Biochemist: This site on a bacterial DUF2071 domain-containing protein mixes leucines, isoleucine and phenylalanine with lysines, arginines and histidines. How does a 63-residue minibinder cover the greasy groups while satisfying their polar neighbours?

The target is: MGEHIDSKITRWDDSHRQWPLPHLPWTMKQTWNDLLFAHYPIKLEVLRRLVPDVLAIDSFNDMGWIGVVPFHMTGIRLRGLPPLPGTNRFPELNVRTYVTIDGKPGIYFFSLDATNLLAIKTAKIFYHLPYLYADIVVKHNGPTVEYESRRLSDDNSKLLCSYWPISEPFHAAKGTFDEWMSERYCLYTLNKRGVPLRCDILHQPWMLQHAEAEISHNTILSNQGIQVESAQPILHFSKKIEVRMWPLVHAID

The starting binder is: GVRLAMSEEDFERILRNYEDEFGEEARREAIEIFEFFSSLGIEVAPVPTNDPNAILPFELRLA

Here is the predicted structure of the unmutated complex.
């Protein structure tokens, strides 16, 4: 009697997802590094006017939340290919909020700023995400990440900050804000007719740290018309996480 | 041109569906990127899938 025992690698176990992965092979794999989560509270009525009506806004403690998320990518590849020329490492800056369709809590991006034009064009083809071209410089001073971003293709929005972890790593506890904002397993976008599309993702549960930051200049939110309730964000850091992305599907059958 | 590991008829059908989702400009940009990959010896191949909801059922692979 032959018993096939699949030797699971814990980092790719999908048992922590709330719904099964699609019956499709993954398309793209990425590693996100030295990541800051900076979360700003926003009134739900304000957020409703910024997010397409078809996307149900997720709230926590009766507020909406805007994530400003600087990081850099490594290990970017499409399934079955070596890394594309010049795409092995580049910084990215995301502005996002949180939405749910059909009980699948996910992420809606207002913008994704990146330095690598080939990666931007490739990601737009496969995922139709709102990528913008930017000049971004990332430097490290010990545990401190120094991050400077300037959008090139629009209103010259800027982020100038330094950030660093201040705690040991932890996994988010169930029912907390930390779990709510981080344990998301799909991205949402729209087609030209406003029909919602979903990109399913897989990563291990986030390894988070508490963080501090000095934000010396930030026009990323105001230049997009995003009026937050407090200039004091909730801050988290994550050193490294590997993410696989699945092909776009219609979010509603 | 685009290097294909599928029939031209199947490729055109998939691109028409893509255009219906995202528009003519998005289709042109997709073709430009596929041509760039072709210049690197990378071809467009079908993804083995039963999911009728897959919007861009291509994969890229070395020829």
């Amino acid at each position: 009697m032959g018993e096939h025992i699949d030797s699971k690698i814990t980092r790719w176990d999908d048992s922590h997802r709330q719904w099964p992965l699609p019956h499709l092979p993954w398309t793209m794999k990425q590693t996100w590094n030295d990541l800051l989560f900076a979360h700003y509270p926003i009134k739900l009525e304000v957020l409703r006017r910024l997010v397409p009506d078809v996307l149900a806004i997720d709230s926590f403690n009766d507020m909406g939340w805007i994530g400003v998320v600087p990081f850099h990518m490594t290990g970017i590849r499409l399934r079955g290919l070596p890394p594309l020329p010049g795409t092995n490492r580049f910084p990215e800056l995301n502005v996002r909020t949180y939405v749910t369709i059909d009980g699948k809590p996910g992420i809606y991006f207002f913008s994704l700023d990146a330095t690598n034009l080939l990666a931007i064009k490739t990601a737009k083809i496969f995922y139709h995400l709102p990528y913008l071209y930017a000049d971004i410089v990332v430097k490290h001073n010990g545990p401190t990440v120094e991050y400077e971003s300037r959008r090139l293709s629009d209103d010259n929005s800027k982020l100038l900050c330094s950030y660093w972890p201040i705690s040991e790593p932890f996994h988010a506890a169930k029912g907390t804000f930390d779990e709510w904002m981080s344990e998301r397993y799909c991205l949402y976008t729209l087609n030209k007719r406003g029909v919602p599309l979903r990109c399913d993702i897989l990563h291990q549960p986030w390894m988070l740290q508490h963080a501090e930051a000095e934000i010396s200049h930030n026009t990323i939110l105001s230049n997009q018309g995003i009026q937050v309730e407090s200039a004091q964000p909730i801050l988290h850091f994550s050193k490294k996480i590997e993410v696989r992305m699945w092909p776009l599907v219609h979010a509603i059958d | 041109g685009v290097r294909l590991a599928m029939s031209e008829e199947d490729f055109e059908r998939i691109l028409r569906n893509y255009e219906d989702e995202f528009g003519e400009e998005a289709r042109r940009e997709a073709i430009e990127i596929f041509e760039f990959f072709s210049s690197l010896g990378i071809e467009v191949a079908p993804v083995p899938t039963n999911d009728p909801n897959a919007i861009l059922p291509f994969e890229l692979r070395l020829a």

Structural biologist: Every structure and outcome here is computed, with no laboratory measurement behind it. Each round makes substitutions in the best binder so far, the parent sequence, and is judged against it.

Biochemist: Which binds more strongly, L60D or the parent sequence?

Structural biologist: The parent sequence, by a wide predicted margin, so it stays. L60, on the binder's second strand, rests against target F126. With aspartate there, the binder cannot be placed with confidence. The likely problem is the cost of stripping water from a charge beside an aromatic ring.

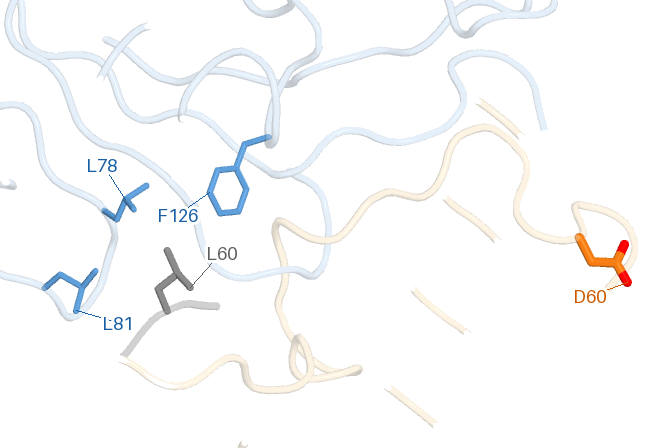
L60D laid onto the parent's pose near target L78, L81 and F126, with the old side chain gray, the new one orange and target residues blue. These views use one predicted model apiece and draw its polar contacts as dashes; a bond that most other predictions lack is treated as absent in the text.

Biochemist: Will E59S let the binder engage the target more strongly?

Structural biologist: No, predicted binding is about the same, and the parent sequence stays. Binder E59, also on the second strand, forms a salt bridge with target R79, whereas serine finds no lasting partner. Loop contacts with target L24 and V249 go too. The salt bridge seems to add little, perhaps because water competes for both charges.

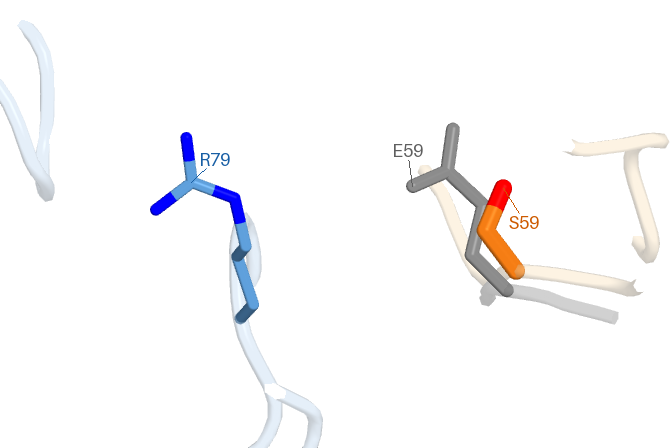
E59S beside target R79.

Biochemist: Does L56K retain, exceed or fall short of the parent's binding?

Structural biologist: It exceeds it in the prediction and becomes the parent sequence. In the binder's loop, L56 only grazes target I125 and F126, and lysine makes no consistent contact. Elsewhere, the backbone of binder E19 gains a hydrogen bond to target K192 and binder R61 meets target G80, while some packing on target L24, V249 and H250 is lost. These contacts don't clearly explain the gain.

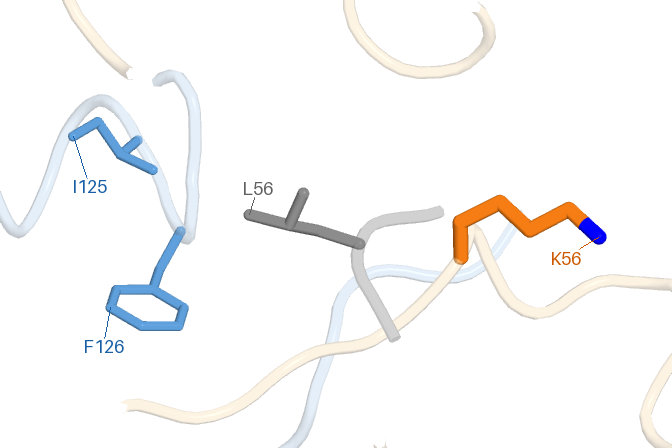
L56K near target I125 and F126.

Biochemist: How does E21Y/I42F alter the interaction?

Structural biologist: The modelled interaction is greatly diminished, and neither substitution is kept. E21, on the binder's first helix, hydrogen-bonds to target N191 and H250. Tyrosine keeps the H250 bond and adds packing, including on target L197, but loses the N191 bond. On the first strand, binder residue 42 touches target L81 either way. Extra bulk may unsettle the fit, though I can't blame either substitution alone.

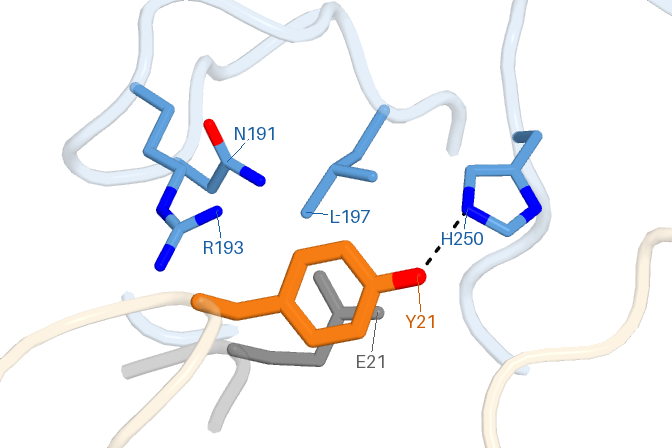
E21Y among target N191, R193, L197 and H250.

Biochemist: Does A54V make the binder less effective?

Structural biologist: Yes, it is predicted to bind less well, so this round leaves alanine in place. In the binder's loop, A54 lightly brushes target L24, L248 and V249, and valine adds only a glancing touch on P247. Binder K56 now reaches target I125 and F126, but binder E19 loses its backbone bond and V47 leaves target P25. The loop may be shifting without seating the valine.

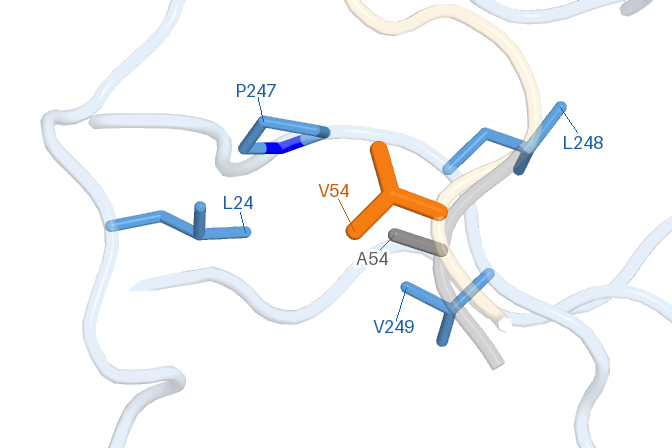
A54V near target L24, P247, L248 and V249.

Biochemist: Does D20E/L60H undermine what the parent sequence does well?

Structural biologist: Yes, severely, according to the prediction, and the pair is dropped. In the parent, the backbone of binder D20 bonds to target R193, and binder L60 lies against target L78 and F126. The variant has no reliable placement. Given L60D, I suspect the more polar residue at 60, although D20E is not tested separately.

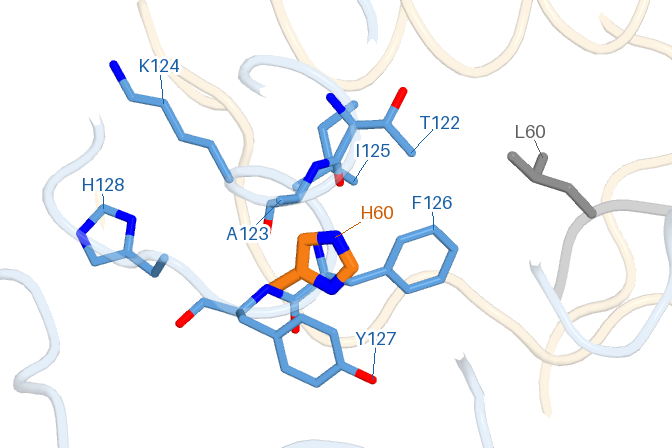
L60H laid onto the parent's pose, beside the target stretch from T122 to H128.

Biochemist: How does E21D rank against the parent sequence?

Structural biologist: The parent is expected to bind more strongly, and it stays. Aspartate keeps the hydrogen bond to target N191 and the backbone pairing with K192, and even gains a salt bridge with R193. But it loses the bond to target H250. Glutamate's extra methylene probably lets one carboxylate span N191 and H250.

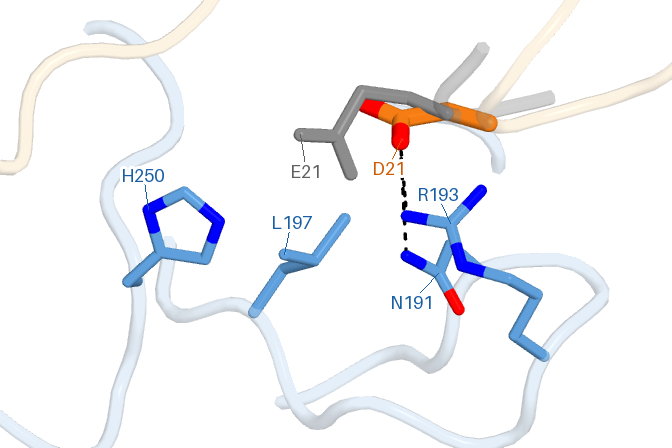
E21D among target N191, R193, L197 and H250.

Biochemist: Will F34I/I55Y give a stronger hold on the target?

Structural biologist: No, the computed hold is weaker, so both are discarded. Binder I55 nestles against target L197, L248, V249 and H250 and pairs its backbone with L248. Tyrosine keeps only the packing on L248, and binder N53 loses its backbone bond to target H250. On the second helix, F34I gives up contact with target I125. The tyrosine may be too large for its niche, but either substitution could be responsible.

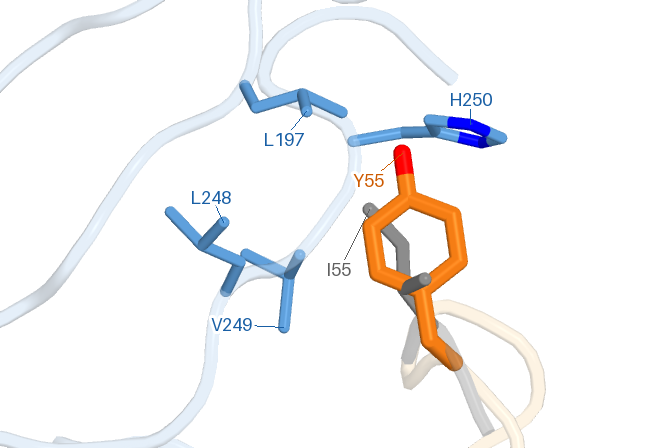
I55Y beside target L197, L248, V249 and H250.

Biochemist: Does G23W match the parent's binding, beat it or fall short?

Structural biologist: It is predicted to fall far short and is not kept. G23 lies in the loop after the binder's first helix, just skimming target K192. With tryptophan, no trustworthy complex emerges. Glycine allows backbone angles that other residues resist, so the turn may need that freedom, or may simply lack room.

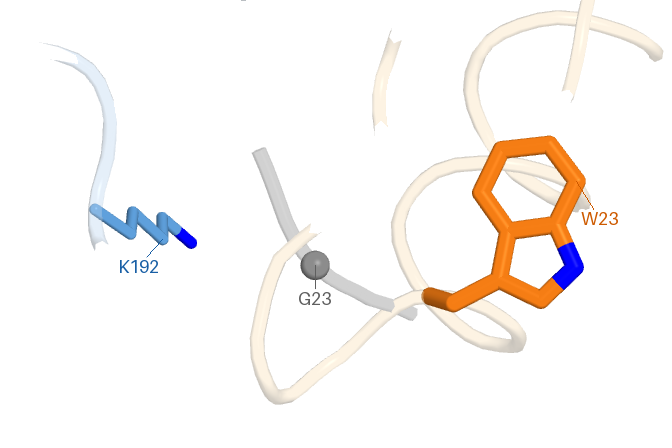
G23W near target K192.

Biochemist: What does E21D/I33L do to the interaction?

Structural biologist: It diminishes the predicted interaction, leaving the parent sequence unchanged. Aspartate again trades target H250 for R193. On the binder's second helix, I33 contacts target K121 and I125, and leucine keeps both while adding T122. E21D alone is already unfavourable, so leucine apparently fails to rescue it; its own effect is uncertain.

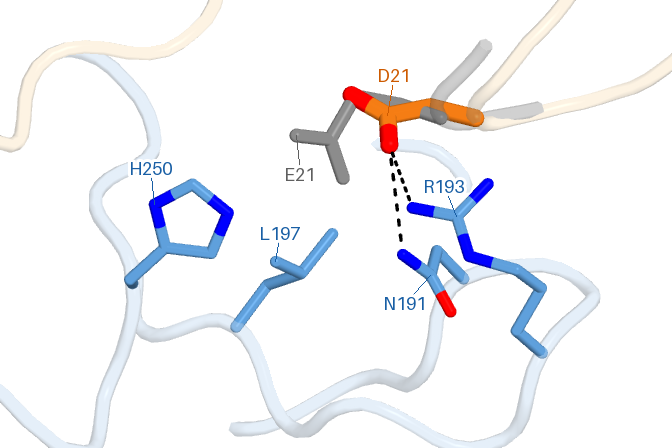
E21D, from the E21D/I33L variant, with target N191, R193, L197 and H250.

Biochemist: Is the binder less effective with E59W?

Structural biologist: Yes, its modelled binding is weaker, so glutamate stays. Tryptophan replaces the salt bridge to target R79 with packing on R79 and P25, while binder V47 loses target P25 and binder R61 loses target G80. Since serine gives up the same bridge harmlessly, the likelier cause is a bulky ring displacing its neighbours.

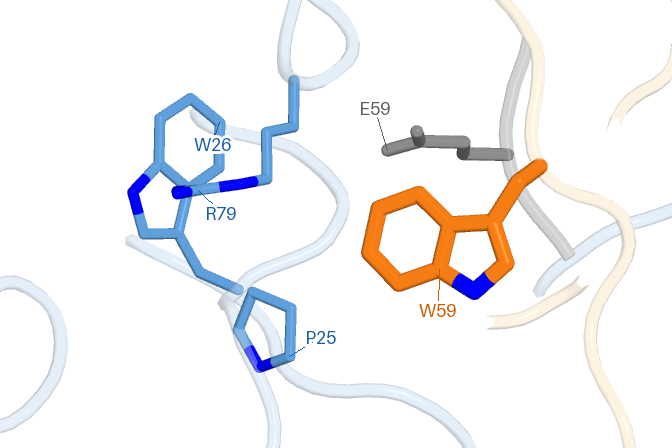
E59W beside target P25, W26 and R79.

Biochemist: Does F37W undermine the parent's binding or build on it?

Structural biologist: It undermines predicted binding badly and is dropped. F37, on the binder's second helix, touches target L84. Tryptophan keeps that contact, reaches target L118 and hydrogen-bonds to T122, while binder R61 loses target G80. Those changes don't account for so large a fall, though the bigger ring might strain the packing.

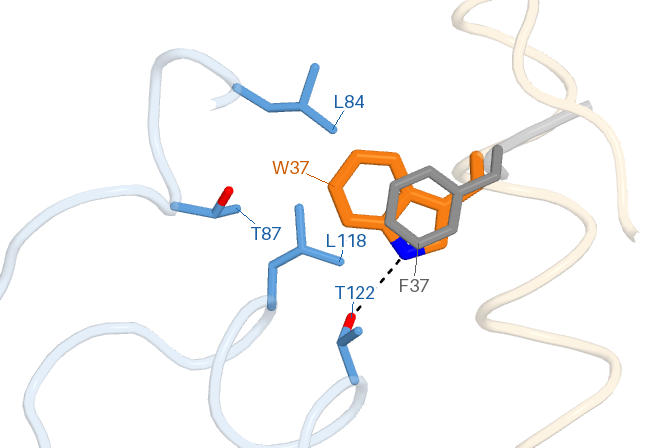
F37W among target L84, T87, L118 and T122.

Biochemist: Which is stronger, K56L/F58V or the parent sequence?

Structural biologist: The variant is predicted to be stronger and becomes the parent sequence. Where K56 has no stable partner, the restored leucine settles on target I125 and F126. Binder F58, on the second strand, covers those residues in the parent, but valine only brushes F126. Leucine ranks below lysine when F58 is present, so the smaller valine may be making room for it, though F58V is never tested alone.

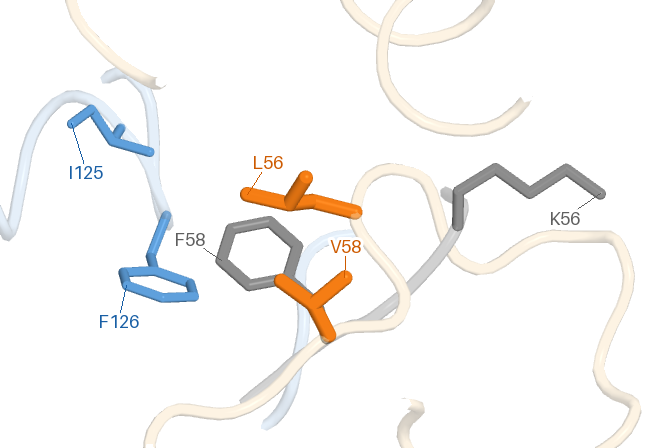
K56L/F58V beside target I125 and F126.

Biochemist: Will F22L/E59K make the binder engage more strongly?

Structural biologist: No, about as strongly in the prediction, so neither is carried forward. Binder F22 contacts target H128, N191 and L197, and leucine keeps the first two. Lysine at 59 loses the salt bridge to target R79, again suggesting that it is dispensable.

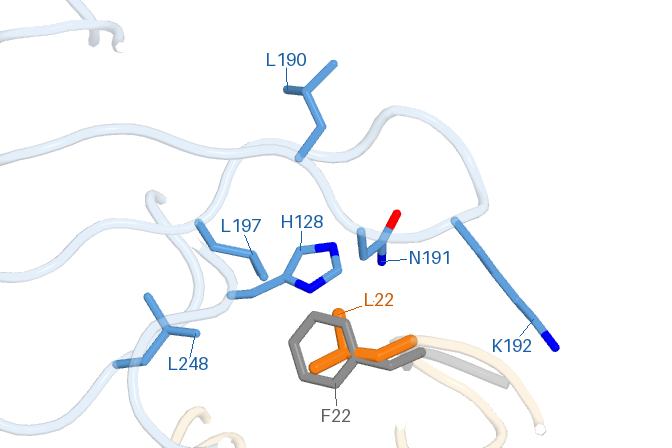
F22L with target residues including H128, N191 and L197.

Biochemist: On this parent sequence, does A54V retain, exceed or fall short of its binding?

Structural biologist: Here it exceeds it in predicted binding and is kept. Alanine only skims target L248 and V249, whereas valine packs against target L24. The same substitution is unfavourable alongside K56 and F58, so L56 and V58 plausibly position the loop to use the added methyl groups.

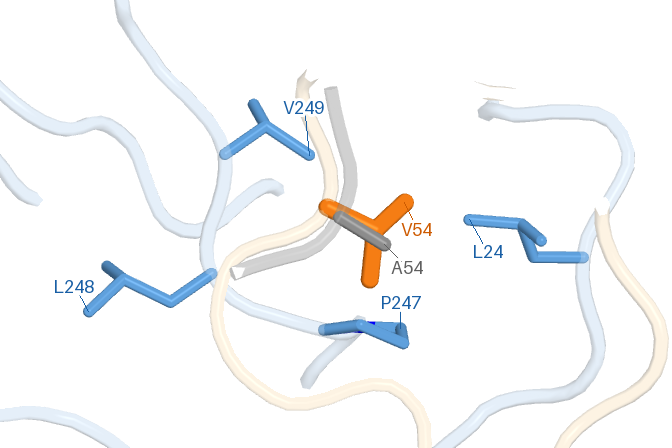
A54V with target L24, P247, L248 and V249.

Biochemist: Which design is best overall?

Structural biologist: That one, which differs from the start by A54V/F58V, since position 56 has returned to leucine. Its predicted binding is far better than the start's, and its interface is confidently modelled.

Its sequence is: GVRLAMSEEDFERILRNYEDEFGEEARREAIEIFEFFSSLGIEVAPVPTNDPNVILPVELRLA

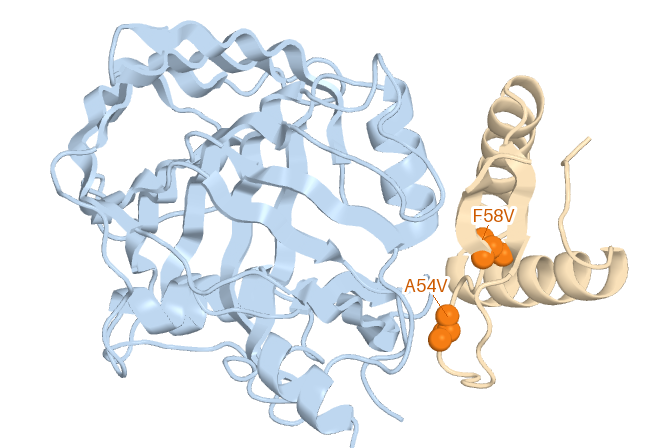
The final complex, with the target pale blue, the binder pale orange and the A54V and F58V side chains as orange spheres.

Biochemist: So what does this target want from a binder?

Structural biologist: The predictions favor moderately sized hydrophobic side chains: binder L60 against target L78 and F126, L56 against I125 and F126 with a small V58 nearby, and, in that setting, V54 against L24. Binder I55 appears to suit the niche by target L197 and L248. At the polar patch, they favor glutamate at binder 21, long enough to reach both target N191 and H250.

They also favor keeping binder G23 and F37, while position 59 can do without its salt bridge. They disfavor aspartate at 21 or 60 and tryptophan at 23, 37 or 59; histidine at 60 and tyrosine at 21 or 55 are suspect only from paired substitutions. Added contacts alone don't ensure stronger predicted binding, and loop substitutions are best judged together with their neighbours.